Q: The target is Sm protein F from Saccharomycetales: MSSFQPVNPKPFLKTLINKTVIVRLKWNKTEYKGTLLSIDNYMNLQLDNTYEIVVENNERKEELIGEIFIRCNNVLFIREDTTKMEVTEN

The starting design is a 63-residue minibinder: PPPGGTVPAFLSSPEEARAFYRSLARRAKSKRVARRIRREGREVVAELRKSGKPFFGFFNPNQ

Modelled complex:
């Protein structure tokens, strides 16, 4: 039976505010790595210090693009960037 | 509530995400939608394995 339930995402997303997150888009393999500044009532995301990450010819390329706004309907997932390793994540 | 029919789902493990997306694909209205859901699921499962932490996935049942 259905044991998965939608969880209210706002409390979880609020715990990510001021943390580095990875946001993956549905439409392509583009990811954005940046600091989560805010979420609105529609779960749209505002990121700062954001790198656009693209894979071209099996090569990962990161470009700093600054502050961006991401509409919720474009998001496949959002997660905290795992940075517990001492190596930089860029 | 998320606009446009987008639904957040908290995914605790790669196994849970795999089951979740497989269930969604079985209920899809078309083969094209089912294929898209399975592709999205593979990407989410891979990311859960990479991150080692639960996170939210987003899907739109009206895709």
């Amino acid at each position: 039976m259905s044991s998965f339930q939608p969880v209210n995402p706002k409390p979880f997303l609020k715990t990510l505010i001021n943390k580095t997150v990875i946001v993956r888009l549905k439409w392509n393999k583009t990811e954005y790595k940046g600091t989560l500044l805010s979420i609105d009532n529609y779960m749209n995301l505002q990121l700062d210090n954001t790198y656009e990450i693209v894979v071209e010819n099996n090569e990962r390329k990161e470009e700093l693009i600054g502050e961006i706004f991401i509409r919720c309907n474009n998001v496949l997932f959002i997660r905290e960037d795992t940075t517990k390793m001492e190596v930089t994540e860029n | 509530p998320p606009p446009g029919g987008t639904v957040p789902a908290f995914l605790s493990s790669p196994e849970e995400a795999r089951a979740f997306y497989r269930s969604l694909a079985r209920r899809a209205k078309s083969k094209r939608v089912a294929r898209r859901i399975r592709r999205e699921g593979r990407e989410v499962v891979a990311e859960l394995r990479k991150s080692g932490k639960p996170f939210f996935g987003f899907f739109n049942p009206n895709q």

How does it sit on the target?

A: Every structure and binding effect described here is computed, not measured. The binder's second strand pairs with a target strand, forming backbone hydrogen bonds to target Leu76 and Ile78. Its first strand lies against target Pro9, Phe12, Met43 and Cys72, and its second helix runs past target Arg24, Leu76, Phe77 and Arg79.

Q: The first round is Glu47Leu + Phe56Glu. What happens?

A: Binder Glu47, in the second helix, forms a salt bridge with target Arg79, touches target Phe77 and lies near target Glu31. Binder Phe56, in the second strand, rests on target Pro9 and Phe12 and bonds to target Ile78 through its backbone. The pair comes out behind the start in the prediction. No reliable pose emerges, so the new contacts are unknown. Losing a salt bridge or putting charge on a nonpolar patch could each be responsible.

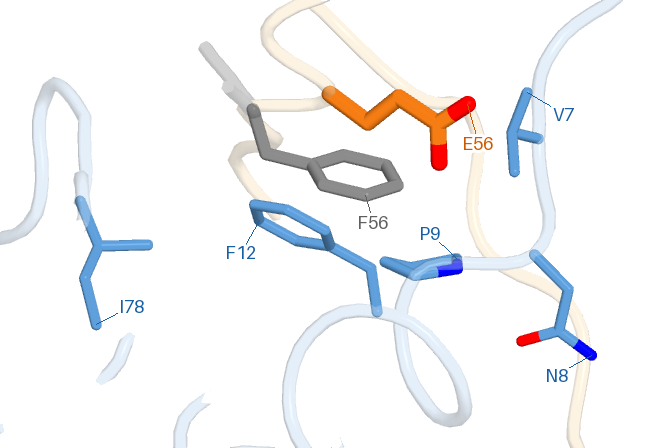
Phe56Glu is shown near target Pro9, Phe12 and Ile78, with the old side chain gray, the new one orange and target residues blue. Dashes in these pictures mark polar contacts in a single prediction; some don't hold up in repeat predictions, and the text doesn't count them.

Q: What about Phe56Val alone, on that same patch?

A: It comes out far ahead in the prediction and becomes the best design so far. Valine keeps the backbone bond and both packing partners, and adds target Leu13. Its branched shape suits strands, which may help in this version of the binder, though the contacts hardly explain so large a gain.

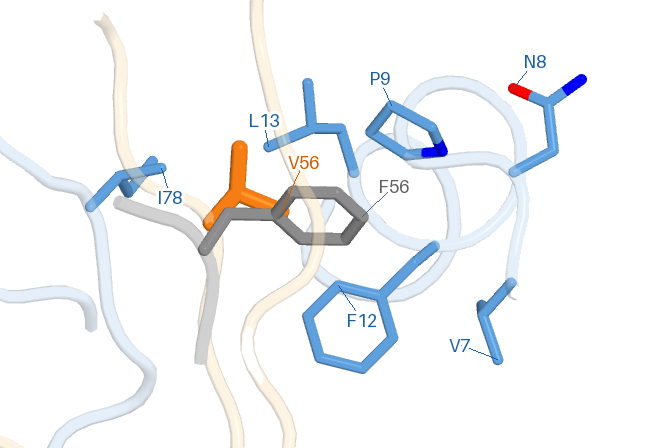
Phe56Val is shown with target Pro9, Phe12, Leu13 and Ile78.

Q: With Val56 carried forward, how does Pro8Met + Glu40Trp do?

A: Binder Pro8, in the first strand, touches target Pro9 and Met43, while binder Glu40, in the second helix, leans on target Leu76. The prediction puts this pair behind. Methionine keeps proline's partners, and tryptophan adds target Lys26 and Trp27, but contacts with target Asn73 and Arg79 are lost elsewhere. Either larger side chain might disturb the fit.

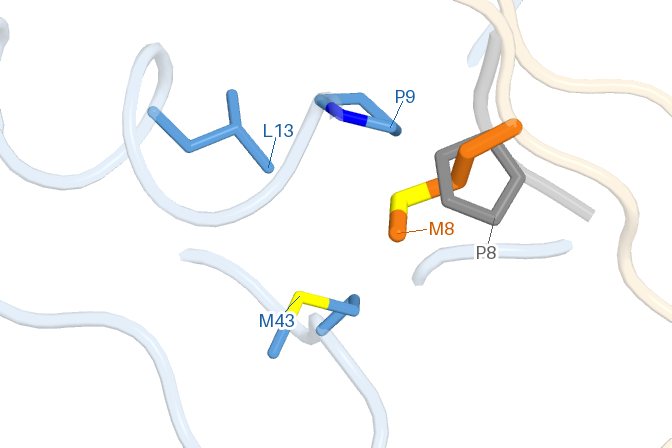
Pro8Met is shown with target Pro9, Leu13 and Met43.

Q: And Pro2Tyr + Phe10Gly?

A: Binder Pro2, in a loop, meets target Met43, and binder Phe10, in the first strand, covers target Val7, Pro9 and Phe12. This variant comes out behind. Tyrosine adds target Tyr42, while glycine makes only a backbone hydrogen bond to target Val7. Lost packing or a floppier strand may be the cost, but neither substitution is tested alone.

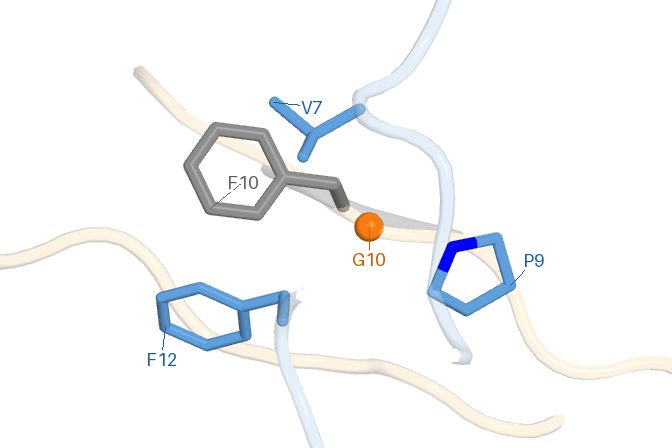
Phe10Gly is shown with target Val7, Pro9 and Phe12.

Q: What does Phe55Leu do?

A: Binder Phe55, in the second strand, lies against target Phe77 and Arg79. Leucine comes out far ahead in the prediction and is kept. It touches the same residues, so a smaller nonpolar side chain may simply fit better. Binder Lys50 also loses a close approach to target Arg79, possibly easing repulsion.

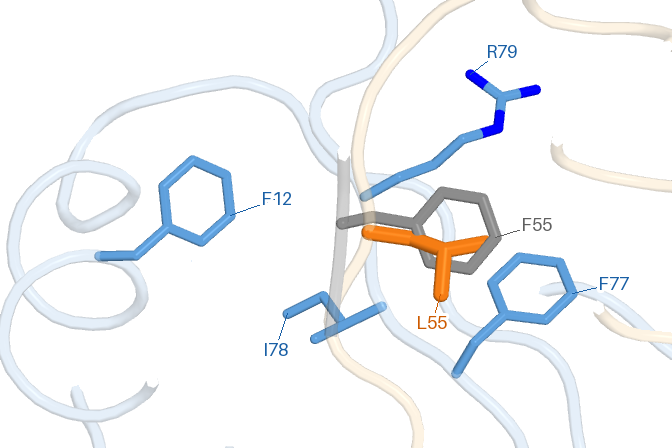
Phe55Leu is shown with target Phe77, Ile78 and Arg79.

Q: How about Gly57Ala, on the same strand?

A: Binder Gly57 only grazes target Leu76 and Phe77. The prediction places alanine ahead, and it joins the best design so far. Its contact is just as faint, so the benefit may come from steadying the strand, alanine being less flexible than glycine.

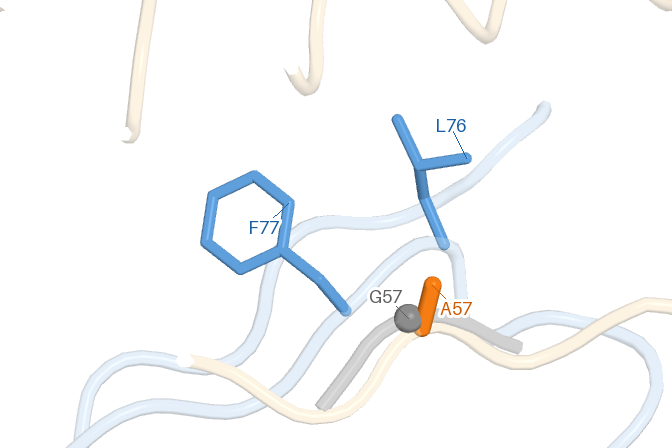
Gly57Ala is shown with target Leu76 and Phe77.

Q: What comes of Pro1Leu?

A: Binder Pro1, at the tip of the chain, has no lasting contact with the target. The result is about level, and proline stays. Leucine finds no partner either, which probably explains the indifference.

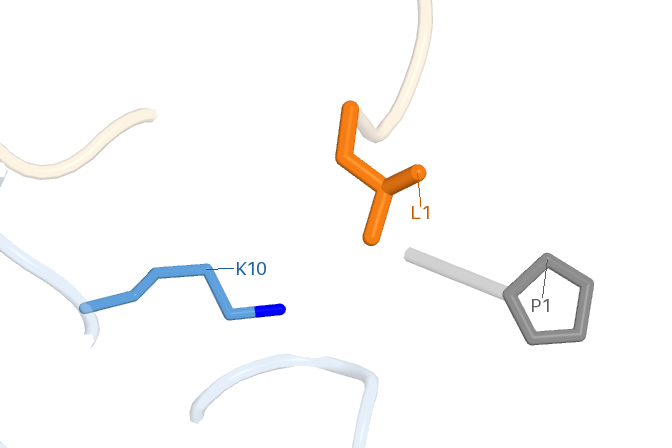
Pro1Leu is shown near target Lys10, with the old binder laid onto the new pose.

Q: And Thr6Val + Ser51Thr?

A: Binder Thr6, in the first strand, touches target Cys72, and binder Ser51, in the second helix, touches target Arg79. Together the substitutions come out ahead, and both are carried forward. Each keeps its partner. Elsewhere, binder Pro8 gains target Leu13 and binder Phe58 gains target Leu45, while binder Leu55 loses target Arg79 and binder Val56 loses target Pro9. The nonpolar packing may settle more favorably, but the credit cannot be divided.

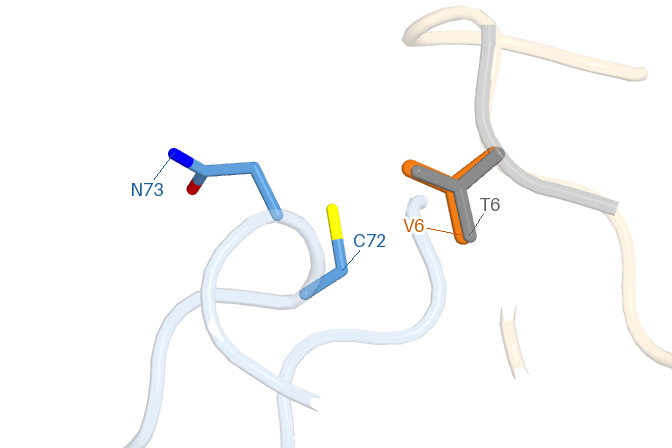
Thr6Val is shown with target Cys72 and Asn73.

Q: How does Tyr21Trp fare?

A: Binder Tyr21, in the first helix, just brushes target Leu76. Tryptophan falls behind in the prediction. It makes no closer contact, and the packing changes of the previous round are reversed. The larger ring may nudge the binder's strands indirectly.

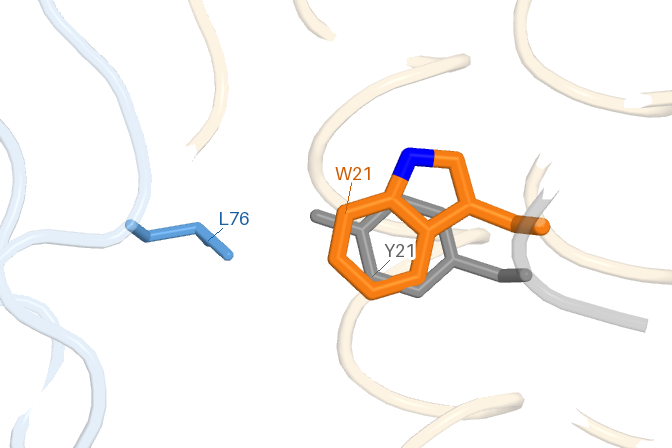
Tyr21Trp is shown with target Leu76.

Q: What if Val56Phe restores the original residue?

A: Binder Val56 now rests on target Phe12 and Leu13, with its backbone bonded to target Ile78. The reversal comes out roughly even, so valine stays. Phenylalanine keeps those contacts and also packs against target Pro9, Leu16 and Ile78, to no predicted benefit. Valine's earlier advantage therefore seems to depend on the surrounding binder residues, which have since changed.

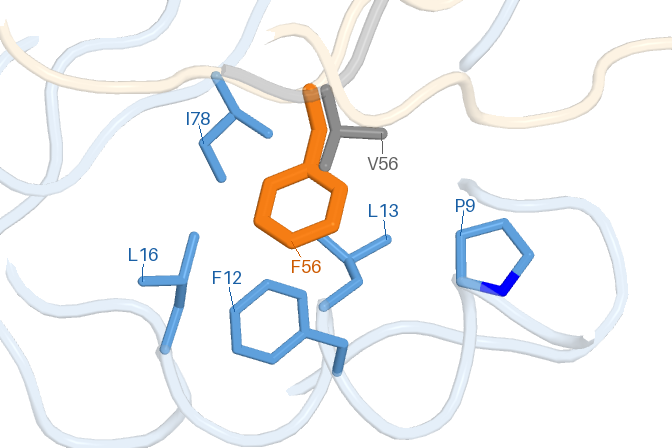
Val56Phe is shown with target Pro9, Phe12, Leu13, Leu16 and Ile78.

Q: What about Phe10Tyr + Ala57Val?

A: Binder Phe10 covers target Val7, Pro9 and Phe12, and binder Ala57 skims target Leu76 and Phe77. The prediction hardly moves, and neither is adopted. The contacts stay the same, suggesting that these conservative replacements do the same jobs.

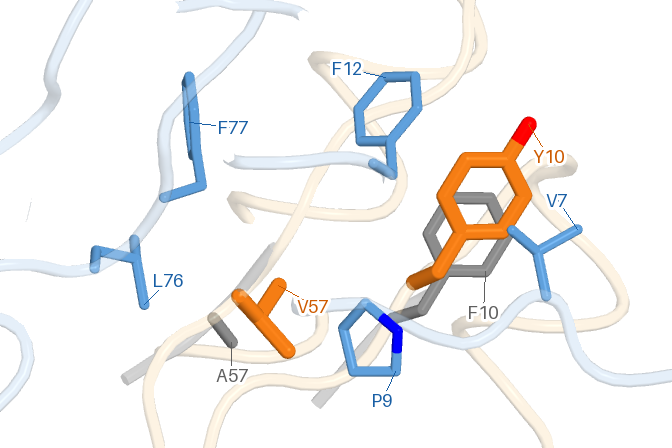
Phe10Tyr + Ala57Val is shown with target Val7, Pro9, Phe12, Leu76 and Phe77.

Q: And Lys53Gln?

A: Binder Lys53, in a loop, scarcely reaches target Thr82. This round is about a tie, so lysine remains. Glutamine forms a hydrogen bond to the backbone of target Glu80, but that may merely replace a bond to water.

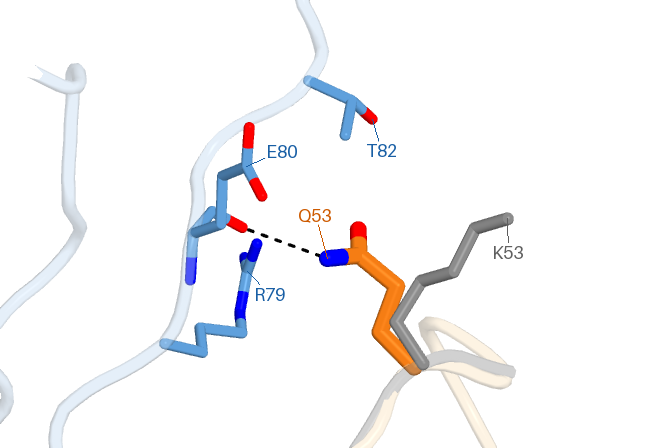
Lys53Gln is shown with target Arg79, Glu80 and Thr82.

Q: What happens with Phe10Lys + Tyr21Val?

A: Binder Phe10 still lies on target Val7, Pro9 and Phe12, with binder Tyr21 at the fringe of target Leu76. The pair comes out about level and is not kept. The pose shifts: lysine holds target Pro9 and Phe12, and valine has no stable contact. Lysine's long carbon chain may partly stand in for the ring, as glycine cannot, though the shift clouds that comparison.

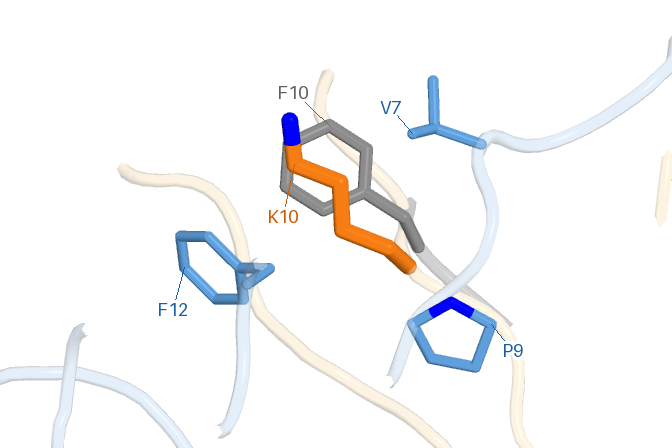
Phe10Lys is shown with target Val7, Pro9 and Phe12.

Q: And Tyr21Leu alone, replacing that light touch on target Leu76?

A: The prediction is essentially unchanged, and tyrosine stays. Leucine makes no persistent target contact, while packing elsewhere is both gained and lost. This position appears to tolerate smaller side chains better than a larger one.

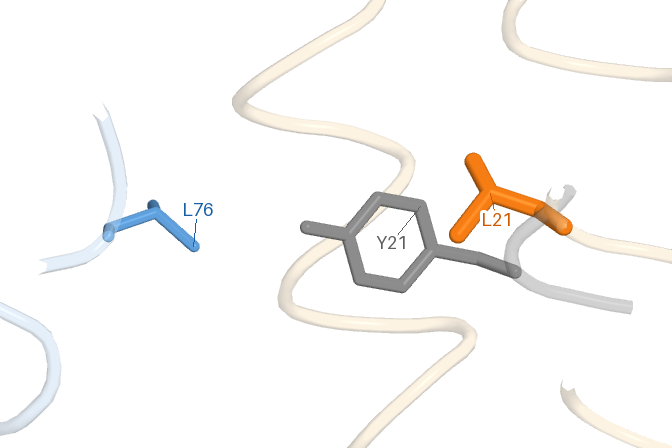
Tyr21Leu is shown with target Leu76.

Q: How does Glu47Arg + Leu55Gln do?

A: Binder Glu47 now forms salt bridges with target Arg24 and Arg79, near target Glu31, and both it and binder Leu55 touch target Phe77. This pair comes out far behind in the prediction. Arginine gains a salt bridge to target Glu31 but brings positive charge beside both target arginines. Glutamine lies on target Phe77 and Arg79, putting a polar group where leucine was. Repulsion and poorer nonpolar packing are both plausible, and this round cannot separate them.

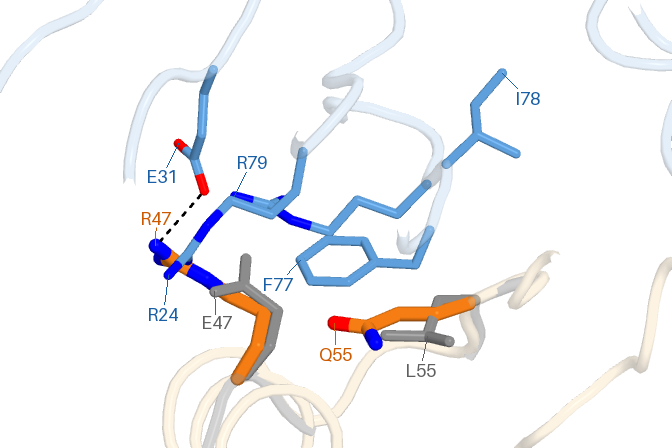
Glu47Arg + Leu55Gln is shown with target Arg24, Glu31, Phe77 and Arg79.

Q: What does Arg39Glu do?

A: Binder Arg39, in the second helix, makes only glancing contact with target Lys26. The variant comes out about even and is set aside. Glutamate makes no steady contact, so it is probably too peripheral to profit from the opposite charge.

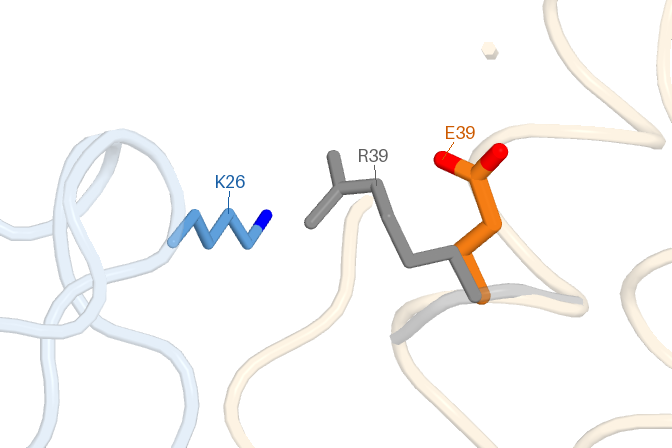
Arg39Glu is shown with target Lys26.

Q: And Glu43Gly + Phe58Trp?

A: Binder Glu43, in the second helix, forms a salt bridge with target Arg24 and touches target Leu76. Binder Phe58, in the second strand, nestles among target Met43, Leu45, Cys72, Val75 and Ile78, its backbone bonded to target Leu76. The prediction is about level, and neither is kept. Glycine loses the glutamate's contacts, while tryptophan keeps the phenylalanine's and adds target Leu13 and a hydrogen bond to the backbone of target Met43. A loss and a gain may cancel, or both may be small.

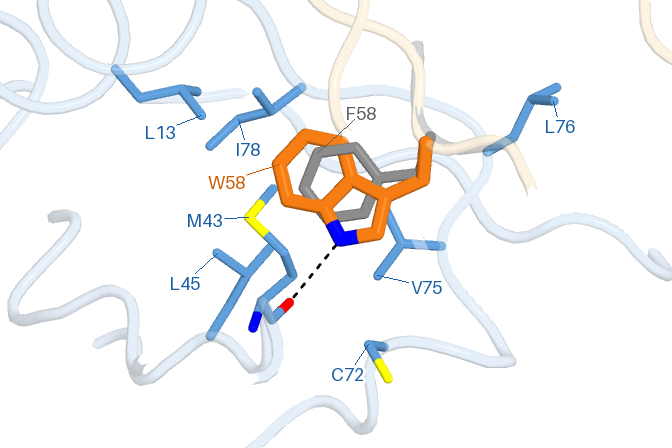
Phe58Trp is shown with target Leu13, Met43, Leu45, Cys72, Val75 and Ile78.

Q: What about Pro8Phe?

A: Binder Pro8 now fits against target Pro9, Lys10, Leu13 and Met43. Phenylalanine comes out behind. It retains only target Pro9 and Met43, and binder Val6 and Phe58 lose packing too. As with the variant containing methionine here, extra bulk may keep the surfaces from closing.

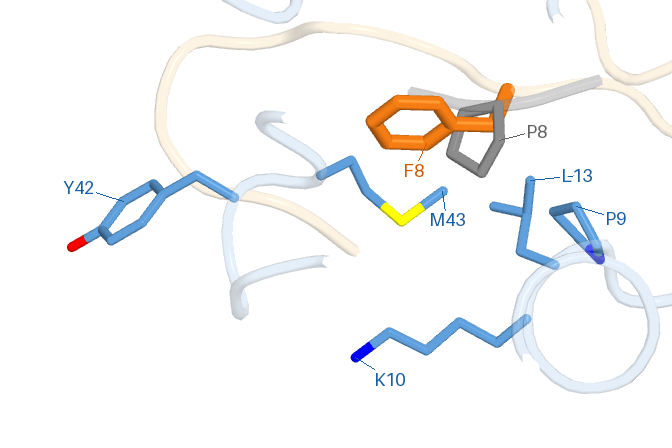
Pro8Phe is shown with target Pro9, Lys10, Leu13 and Met43.

Q: Which design is best overall?

A: The one carrying Thr6Val + Ser51Thr + Phe55Leu + Phe56Val + Gly57Ala, which comes out far ahead of the start in the prediction and has a confidently modelled interface. Its sequence is: PPPGGVVPAFLSSPEEARAFYRSLARRAKSKRVARRIRREGREVVAELRKTGKPLVAFFNPNQ

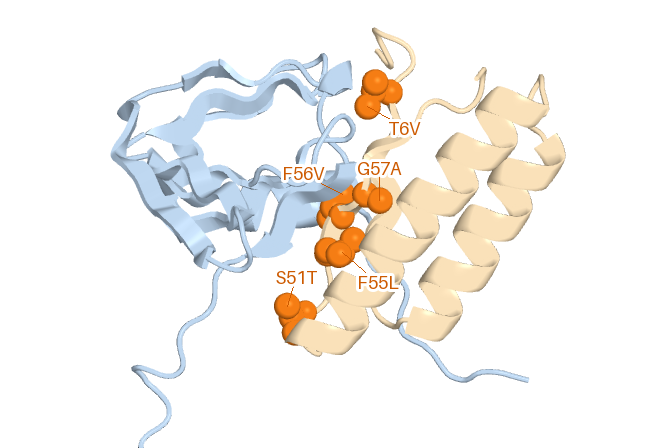
The whole final complex is shown with the target pale blue, the binder pale orange and the side chains that differ from the start as orange spheres.

Q: What does this target want from a binder?

A: The predictions favor a nonpolar strand paired with the backbone of target Leu76 and Ile78. Along it, they favor leucine at binder position 55 against target Phe77, and a nonpolar residue at 56 against target Phe12 and Leu13, where valine matches or beats phenylalanine depending on its neighbors. Alanine is preferred to glycine at binder position 57, and an aromatic ring at 58 fills the pocket around target Met43, Cys72 and Val75.

On the binder's first strand, the favored design has valine at 6, compact proline at 8 and a side chain at 10 long enough to cover target Pro9 and Phe12. Its second helix offers Glu43 and Glu47 to the target's arginines, along with Thr51, whose benefit is seen only together with Val6.

The predictions argue against extra bulk at binder positions 8 and 21. Less certainly, since the evidence comes from paired substitutions, they also argue against glycine at 10, polar or charged residues at 55 and 56, and giving up the negative charge at 47.